User: The target is a bacterial Trp-rich protein of the TIGR02450 family. Its site combines a lysine-rich N-terminal loop with neighboring strands, and the binder is an antibody Fv.

Target: MAKKKQKFPYLVGSKWTAQQKVDGWRHFVVVNRKNEGKWLFAEMVAACDPNVRFWLNAKLLKDRSQWQAGWQSLKDLAELNELATGEY

Starting Fv: VH: EVQLVQSGAEVKKPGESLKISCKGSGYNFADYDIGWVRQMPGKGLEWMGIIFPVVSITRYSPSFQGQVTISADKSITTAYLQWSSLKASDTAMYYCARLDMNTGESYWGQGTLVTVSS VL: DIVMTQTPLSSPVTLGQPASISCRSSQSLYEDDEYNVLSWLQQRPGQPPRLLIYDASTRFSGVPDRFSGSGAGTDFTLKISRVEAEDVGVYYCMQILDLPATFGGGTKVEIK

Computed backbone of the complex, before any changes:
């Protein structure tokens, strides 16, 4: 699947859907950011389980094969993935 | 239609506690964040903090950390701002705002005037 | 914290004439080679703030096209092409790129 750059929102407070479950969850919100060197990191927290949280290099949020902006249903996620593929 | 309706004006004495509310309607409350903003008489806008209701996590401006509590109750689609002990310097208008951090759009409540005087 | 500096503090204008408000940020608000994460708010006398412009140049729903935003990086401008009586109030730039959010000091637009 060719990767298509997706809009990079206001990072903190932004909402994301994992293409593959992360620690059992797909829907995450960014609650913090930090710079380490030239890299920007986002603190991801699962929407349904606040104990599932981790720091992620924010560049990975641009990778549609791993993340989709917004909290998407599985149906909507599949449709968005088909549109991204068809744009090759 | 997105609406944020805040609780009514308050007149209080120093040392009293207060909890004001911001009720959201016309949208899925858990999908958006609520920020609180202070405006002192004749002054500009000051950011107080934000709550992410879905995870019940709050981020405060450093100036307000430890001075107020921001909370939300998803079951009644309401965010709160509260003080354990009011000071005269807390006299201000307080606004809540619904923030869409994926788009940058915002909607604002009508404000709650808090007056603290002896 | 990102410091937002607005000029002028007051902008008296003749009805029907243009107004221009400047906002400068202490750090670039340009994100991802595409976004300028800056909003403009209007506060009419006795009213709450309302959103006019987000992403530096995108008008919010219901905002008249006489309001326009421009700029990039650290320098931003709000323009009102023909000031009407209802445009009297205080205008704020705001960033939420990095918390805590911060506002400019405000610019009062008034009819002279």
């Amino acid at each position: 699947m060719a990767k298509k750059k997706q809009k990079f929102p206001y990072l903190v407070g932004s909402k994301w859907t994992a293409q593959q479950k992360v620690d059992g969850w797909r829907h995450f919100v960014v609650v913090n950011r930090k710079n380490e060197g030239k890299w920007l990191f986002a603190e991801m927290v699962a929407a349904c389980d606040p104990n599932v949280r981790f720091w992620l290099n924010a560049k990975l949020l641009k990778d549609r094969s791993q993340w989709q902006a917004g909290w998407q249903s599985l149906k909507d996620l599949a449709e968005l993935n088909e549109l991204a593929t068809g744009e090759y | 239609e997105v609406q944020l309706v805040q609780s009514g004006a308050e007149v209080k004495k120093p040392g009293e506690s207060l909890k004001i509310s911001c009720k959201g309607s016309g949208y899925n409350f858990a999908d958006y964040d609520i920020g609180w903003v202070r405006q002192m008489p004749g002054k500009g806008l000051e950011w107080m903090g934000i709550i992410f209701p879905v995870v019940s996590i709050t981020r405060y401006s450093p100036s307000f950390q430890g001075q107020v509590t921001i909370s939300a109750d998803k079951s009644i689609t309401t965010a709160y701002l509260q003080w354990s002990s009011l000071k005269a310097s807390d006299t201000a208008m307080y606004y809540c705002a619904r923030l869409d951090m994926n788009t940058g759009e915002s909607y604002w409540g009508q404000g709650t005037l808090v007056t603290v005087s002896s | 914290d990102i410091v937002m500096t607005q000029t002028p503090l007051s902008s008296p204008v003749t009805l029907g004439q243009p107004a221009s408000i400047s906002c400068r940020s202490s750090q670039s608000l340009y994100e991802d080679d595409e976004y300028n994460v800056l909003s403009w708010l209007q506060q009419r006398p006795g009213q709450p703030p309302r959103l006019l412009i987000y992403d530096a140049s995108t008008r919010f729903s219901g905002v008249p096209d006489r309001f326009s935003g421009s700029g990039a990086g650290t320098d931003f401008t709000l323009k009102i092409s023909r000031v009407e009586a209802e445009d009297v109030g205080v205008y704020y730039c705001m960033q939420i790129l990095d918390l805590p959010a911060t506002f400019g000091g405000g610019t009062k637009v008034e009819i002279k």

How should I read the comparisons?

Model: Every structure and outcome here is a computational prediction, not a measurement. Each round is compared with the running best. Binder residues are marked VH or VL, and unmarked residues belong to the target. Numbering is sequential along each chain rather than by an antibody scheme.

User: What does VH Val55→Trp + VH Gly104→Glu do?

Model: The pair ranks lower than the start. VH Val55 in CDR-H2 rests against Val29, Val45 and Ala47, while VH Gly104 in CDR-H3 only grazes Tyr10. The mutant has no reliable modelled pose, and this round cannot separate the two mutations.

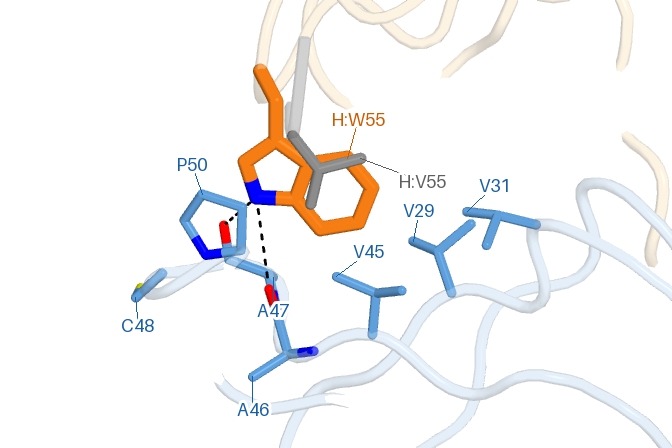
VH Val55→Trp near Val29, Val45 and Ala47, with the old side chain gray, the new one orange and target residues blue. In every panel, a dashed line is a polar contact in that particular model; some don't hold up in repeat predictions, and the text doesn't count them.

User: And VL Asp32→Asn, in CDR-L1?

Model: It is predicted to be neutral and is not kept. Both side chains touch Phe8 and Lys62. Asparagine gives up the salt bridge to Lys62 but hydrogen-bonds to the Phe8 backbone, plausibly an even trade.

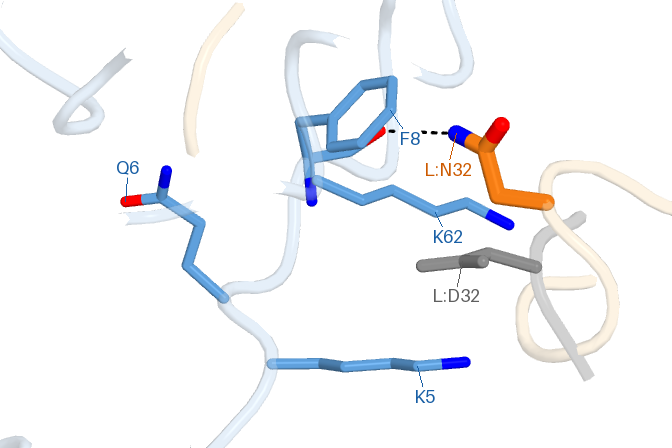
VL Asp32→Asn beside Phe8 and Lys62.

User: What about VL Tyr35→Asp, in the same loop?

Model: That is computed to be unfavorable. The tyrosine lies against Lys7 and Phe8 and hydrogen-bonds to the Phe8 backbone. The mutant cannot be placed with confidence, but a short carboxylate probably replaces neither the ring's surface nor its reach.

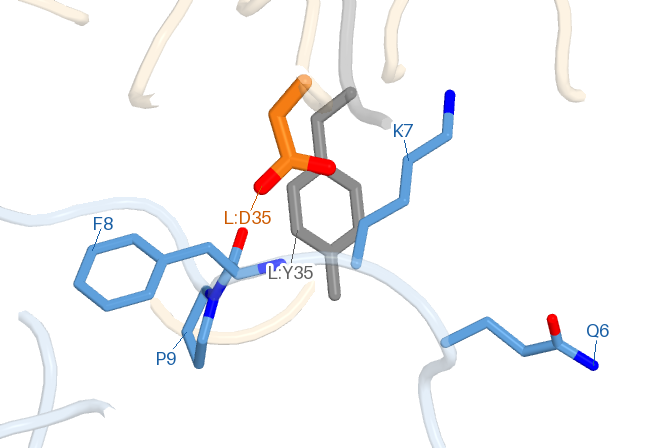
VL Tyr35→Asp with Lys7, Phe8 and Pro9.

User: How does VH Asn102→Lys fare in CDR-H3?

Model: It ranks about level, so the start remains the running best. Asparagine contacts Ser14 and bonds to the Lys15 backbone, whereas lysine merely brushes Pro9. The salt bridge from VH Asp33 to Lys15 also disappears. The contacts do not explain why these losses cost so little.

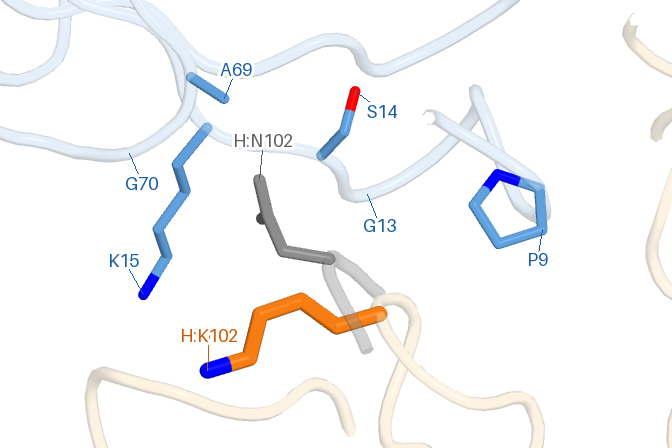
VH Asn102→Lys with Pro9, Ser14 and Lys15.

User: What happens with VH Val54→Phe + VL Asp98→Glu?

Model: This variant scores below the start. VH Val54 sits against Ala47 and Trp71, and VL Asp98 in CDR-L3 forms a salt bridge with Arg33. Either larger side chain might disturb the fit, but with no trustworthy pose or single mutant, neither can be blamed.

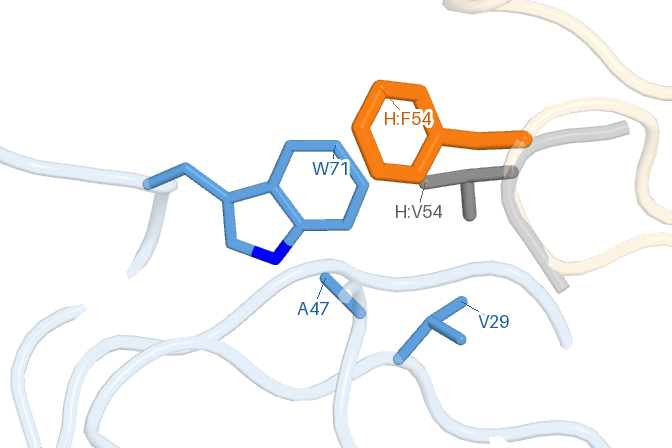
VH Val54→Phe near Val29, Ala47 and Trp71.

User: And VH Val55→Trp alone?

Model: It is predicted to be deleterious, even without the glutamate at VH position 104. No dependable pose emerges. The likely inference is that an indole is too bulky for the hydrophobic patch of Val29, Val45 and Ala47 that valine occupies.

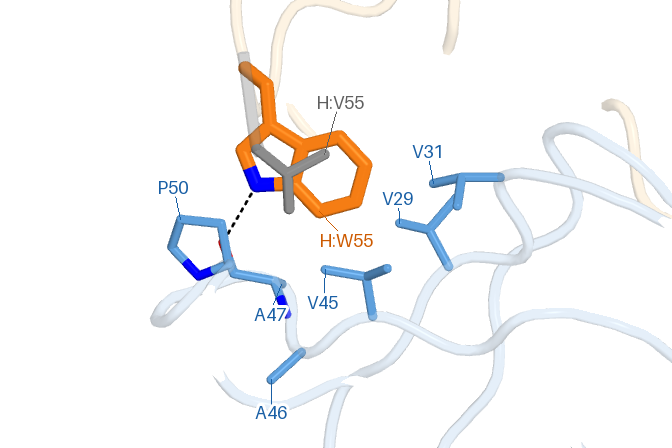
VH Val55→Trp with Val29, Val45, Ala47 and Pro50.

User: What of VH Val55→Leu + VH Asn102→Lys?

Model: The pair ranks far lower, and its geometry is too uncertain to read. Since the lysine alone is neutral, suspicion falls on leucine, which is longer than valine and branches differently, or on the combination. Leucine is not tested by itself.

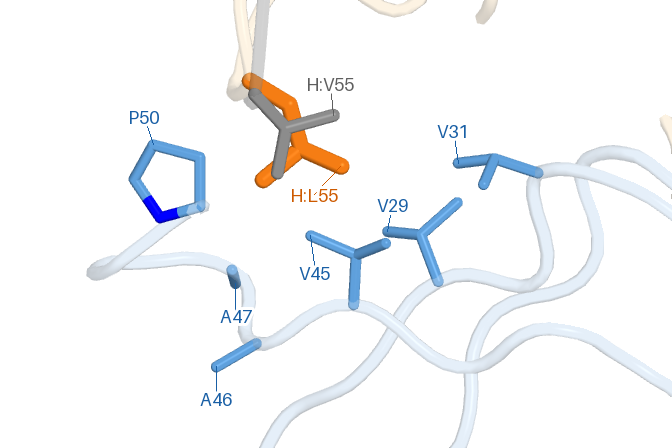
VH Val55→Leu near Val29, Val45 and Ala47.

User: How about VL Ile96→Tyr, in CDR-L3?

Model: It scores about the same as the start and is not carried forward. Isoleucine contacts Tyr10, while the new ring contacts Val12 instead. One nonpolar contact seems to stand in for the other.

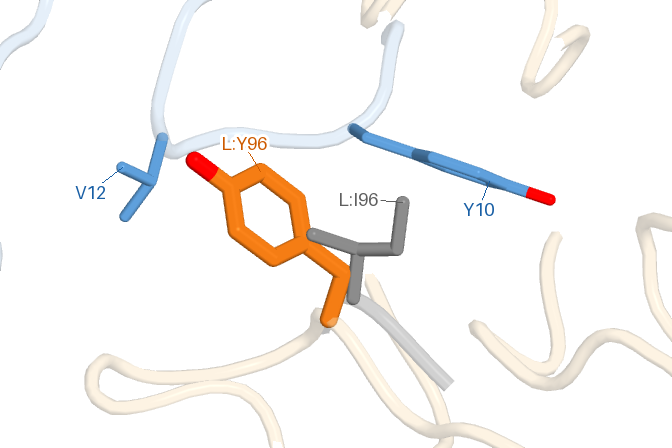
VL Ile96→Tyr with Tyr10 and Val12.

User: What does VH Gly104→His do?

Model: It is predicted to be beneficial and becomes the running best. Where glycine hardly reaches Tyr10, histidine lies against Lys7, Pro9 and Tyr10 and hydrogen-bonds to the backbones of Phe8 and Tyr10. Nearby, VL Glu34 gains contact with Phe8, and VL Tyr35 gains a bond to the Pro9 backbone while losing touch with Lys7. The imidazole probably suits this loop because it both fills space and partners exposed backbone groups.

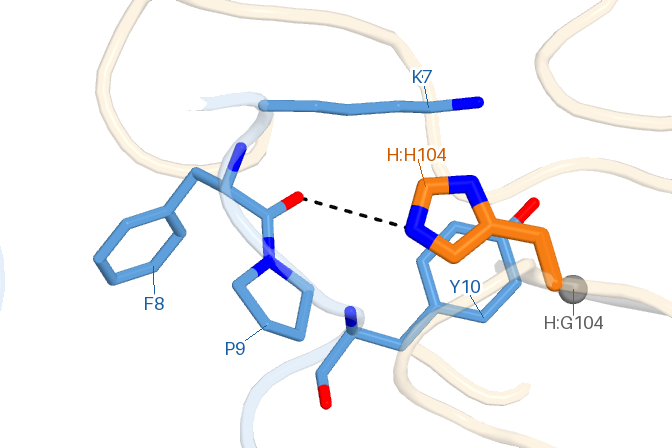
VH Gly104→His beside Lys7, Phe8, Pro9 and Tyr10.

User: On that background, what about VH Asp33→Tyr, in CDR-H1?

Model: It scores below the running best. The salt bridge to Lys15 gives way to packing and a backbone hydrogen bond at Gly13. VH Asp31 takes over Lys15 but leaves Trp71, and VH Val54 leaves Ala47. The ring appears to shift its neighbors at more cost than it repays.

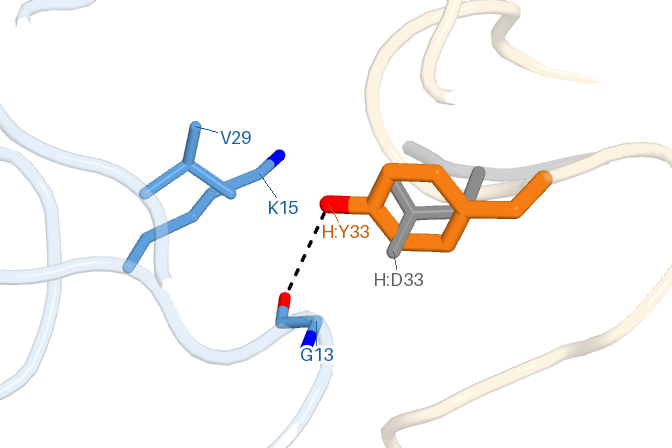
VH Asp33→Tyr with Gly13, Lys15 and Val29.

User: And VH Asn102→Tyr + VH His104→Trp?

Model: Together they are computed to be unfavorable. The tyrosine touches Ala69 in place of Pro9, Ser14 and Lys15, and the tryptophan keeps Pro9 and Tyr10 but not Lys7. Both positions lose their hydrogen bonds to the target backbone, which may explain the drop, though each mutation's share is unknown.

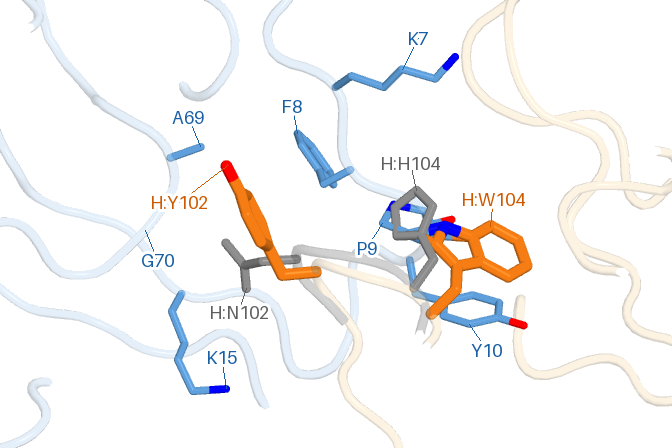
VH Asn102→Tyr + VH His104→Trp with Pro9, Tyr10, Lys15 and Ala69.

User: How does VH Asn102→Phe compare?

Model: It ranks lower than the running best. Phenylalanine only skims Lys7 and Pro9, and the bond to the Lys15 backbone is gone. VH Arg59 also loses its hydrogen bonds to Val31 and Asn32. Lysine forfeits the Lys15 bond without penalty on the starting background, so a poorly accommodated ring may matter more than that bond.

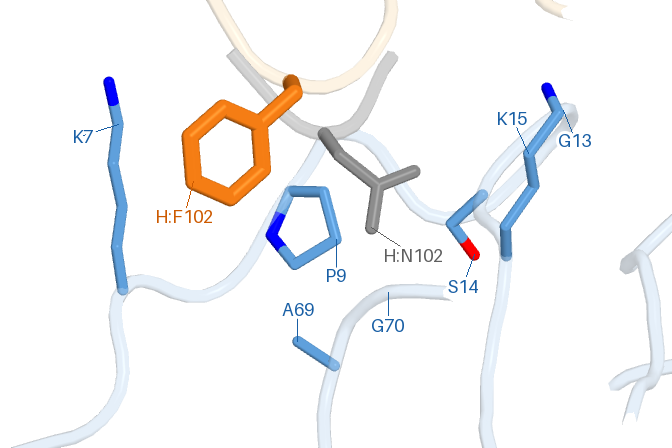
VH Asn102→Phe near Lys7, Pro9 and Lys15.

User: What about VH Val55→Ile?

Model: The mutation is predicted to be deleterious. Isoleucine retains Val29, Val45 and Ala47 but misses Pro50, which valine reaches in the running best. Farther off, VL Glu31 loses its salt bridge with Arg33. Even one extra carbon may alter how the Fv sits.

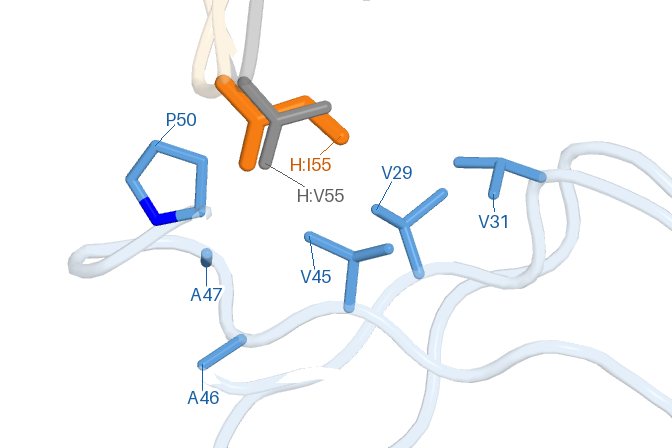
VH Val55→Ile with Val29, Val45, Ala47 and Pro50.

User: And VH His104→Val?

Model: Valine scores below histidine. It keeps only the Tyr10 contact and makes neither backbone hydrogen bond. New contacts from VL evidently do not compensate, which supports the idea that this position benefits from a compact polar ring.

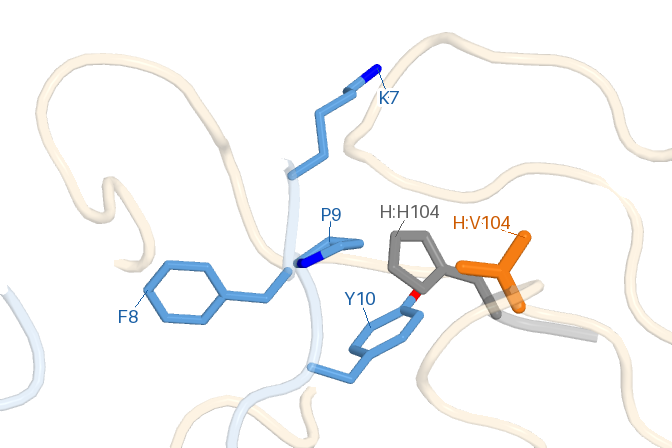
VH His104→Val beside Lys7, Phe8, Pro9 and Tyr10.

User: What happens with VL Thr58→Asp, in CDR-L2?

Model: It ranks higher and joins VH His104 in the running best. Threonine has no consistent contact with the target, whereas aspartate forms a salt bridge with Lys7. The gain likely comes from adding a charge pair at the rim without sacrificing an existing contact.

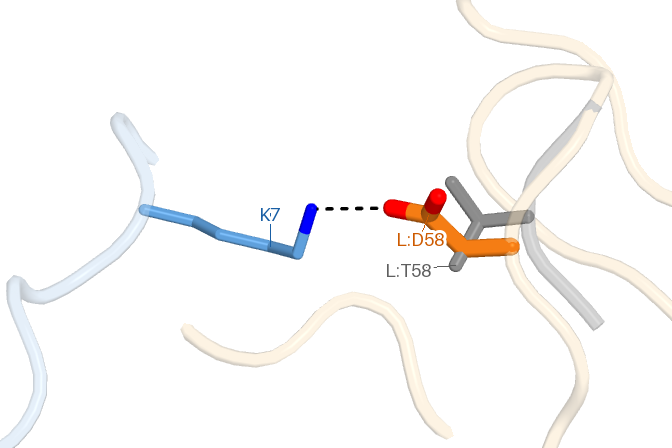
VL Thr58→Asp with Lys7.

User: And VL Asp32→Asn + VL Leu97→Lys?

Model: The pair is computed to be favorable, and both are kept. VL Asn32 still touches and hydrogen-bonds to Lys62 and adds contact with Phe8. VL Lys97 preserves its backbone hydrogen bond to Arg33 and now lies against that residue, although this brings two positive charges close. VL Glu34 gains contact with Lys7 and a bond to the Phe8 backbone. The asparagine alone is neutral on the starting background, but neither mutation is isolated on this one, so the credit belongs to the pair.

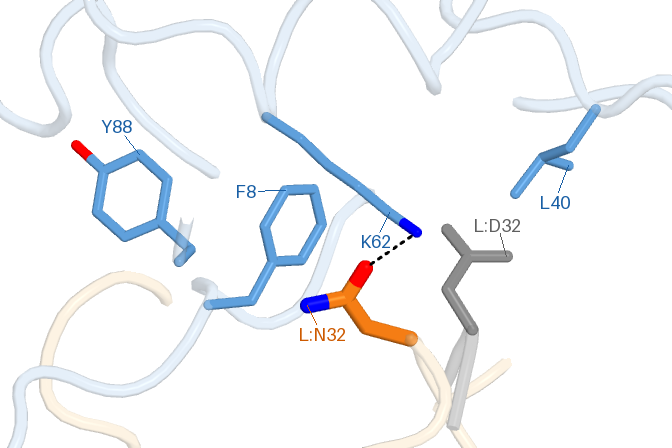
VL Asp32→Asn with Phe8, Leu40 and Lys62.

User: Which design is best overall?

Model: The one carrying VH Gly104→His + VL Asp32→Asn + VL Thr58→Asp + VL Leu97→Lys. It ranks far higher than the start, and its interface is confidently predicted.

Final Fv: VH: EVQLVQSGAEVKKPGESLKISCKGSGYNFADYDIGWVRQMPGKGLEWMGIIFPVVSITRYSPSFQGQVTISADKSITTAYLQWSSLKASDTAMYYCARLDMNTHESYWGQGTLVTVSS VL: DIVMTQTPLSSPVTLGQPASISCRSSQSLYENDEYNVLSWLQQRPGQPPRLLIYDASDRFSGVPDRFSGSGAGTDFTLKISRVEAEDVGVYYCMQIKDLPATFGGGTKVEIK

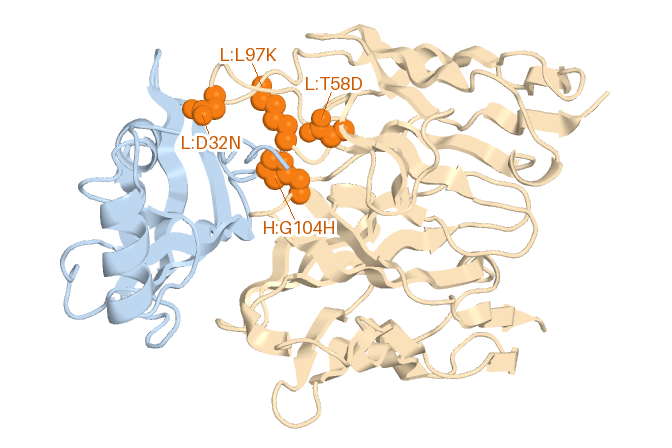
The whole final complex, with the target pale blue, the binder pale orange and side chains that differ from the start as orange spheres.

User: What does this target want from a binder?

Model: Along the loop from Lys7 to Tyr10, the predictions favor rings that both pack and hydrogen-bond to the backbone, namely histidine at VH 104 and tyrosine at VL 35. They also favor acids facing the target's lysines, with VL Asp58 at Lys7 and VH Asp33 at Lys15.

On the patch around Val29, Val45 and Ala47, they prefer a small hydrophobe, valine, at VH 55. VH 102 suits asparagine and tolerates lysine on the starting background. VL 96 accepts isoleucine or tyrosine, and VL Asn32 and VL Lys97 are favored together.

The predictions argue against enlarging VH Val55, putting aromatic rings at VH 33 or VH 102, replacing VL Tyr35 with a short acid, and exchanging VH His104 for a side chain that loses its bonds to the loop backbone.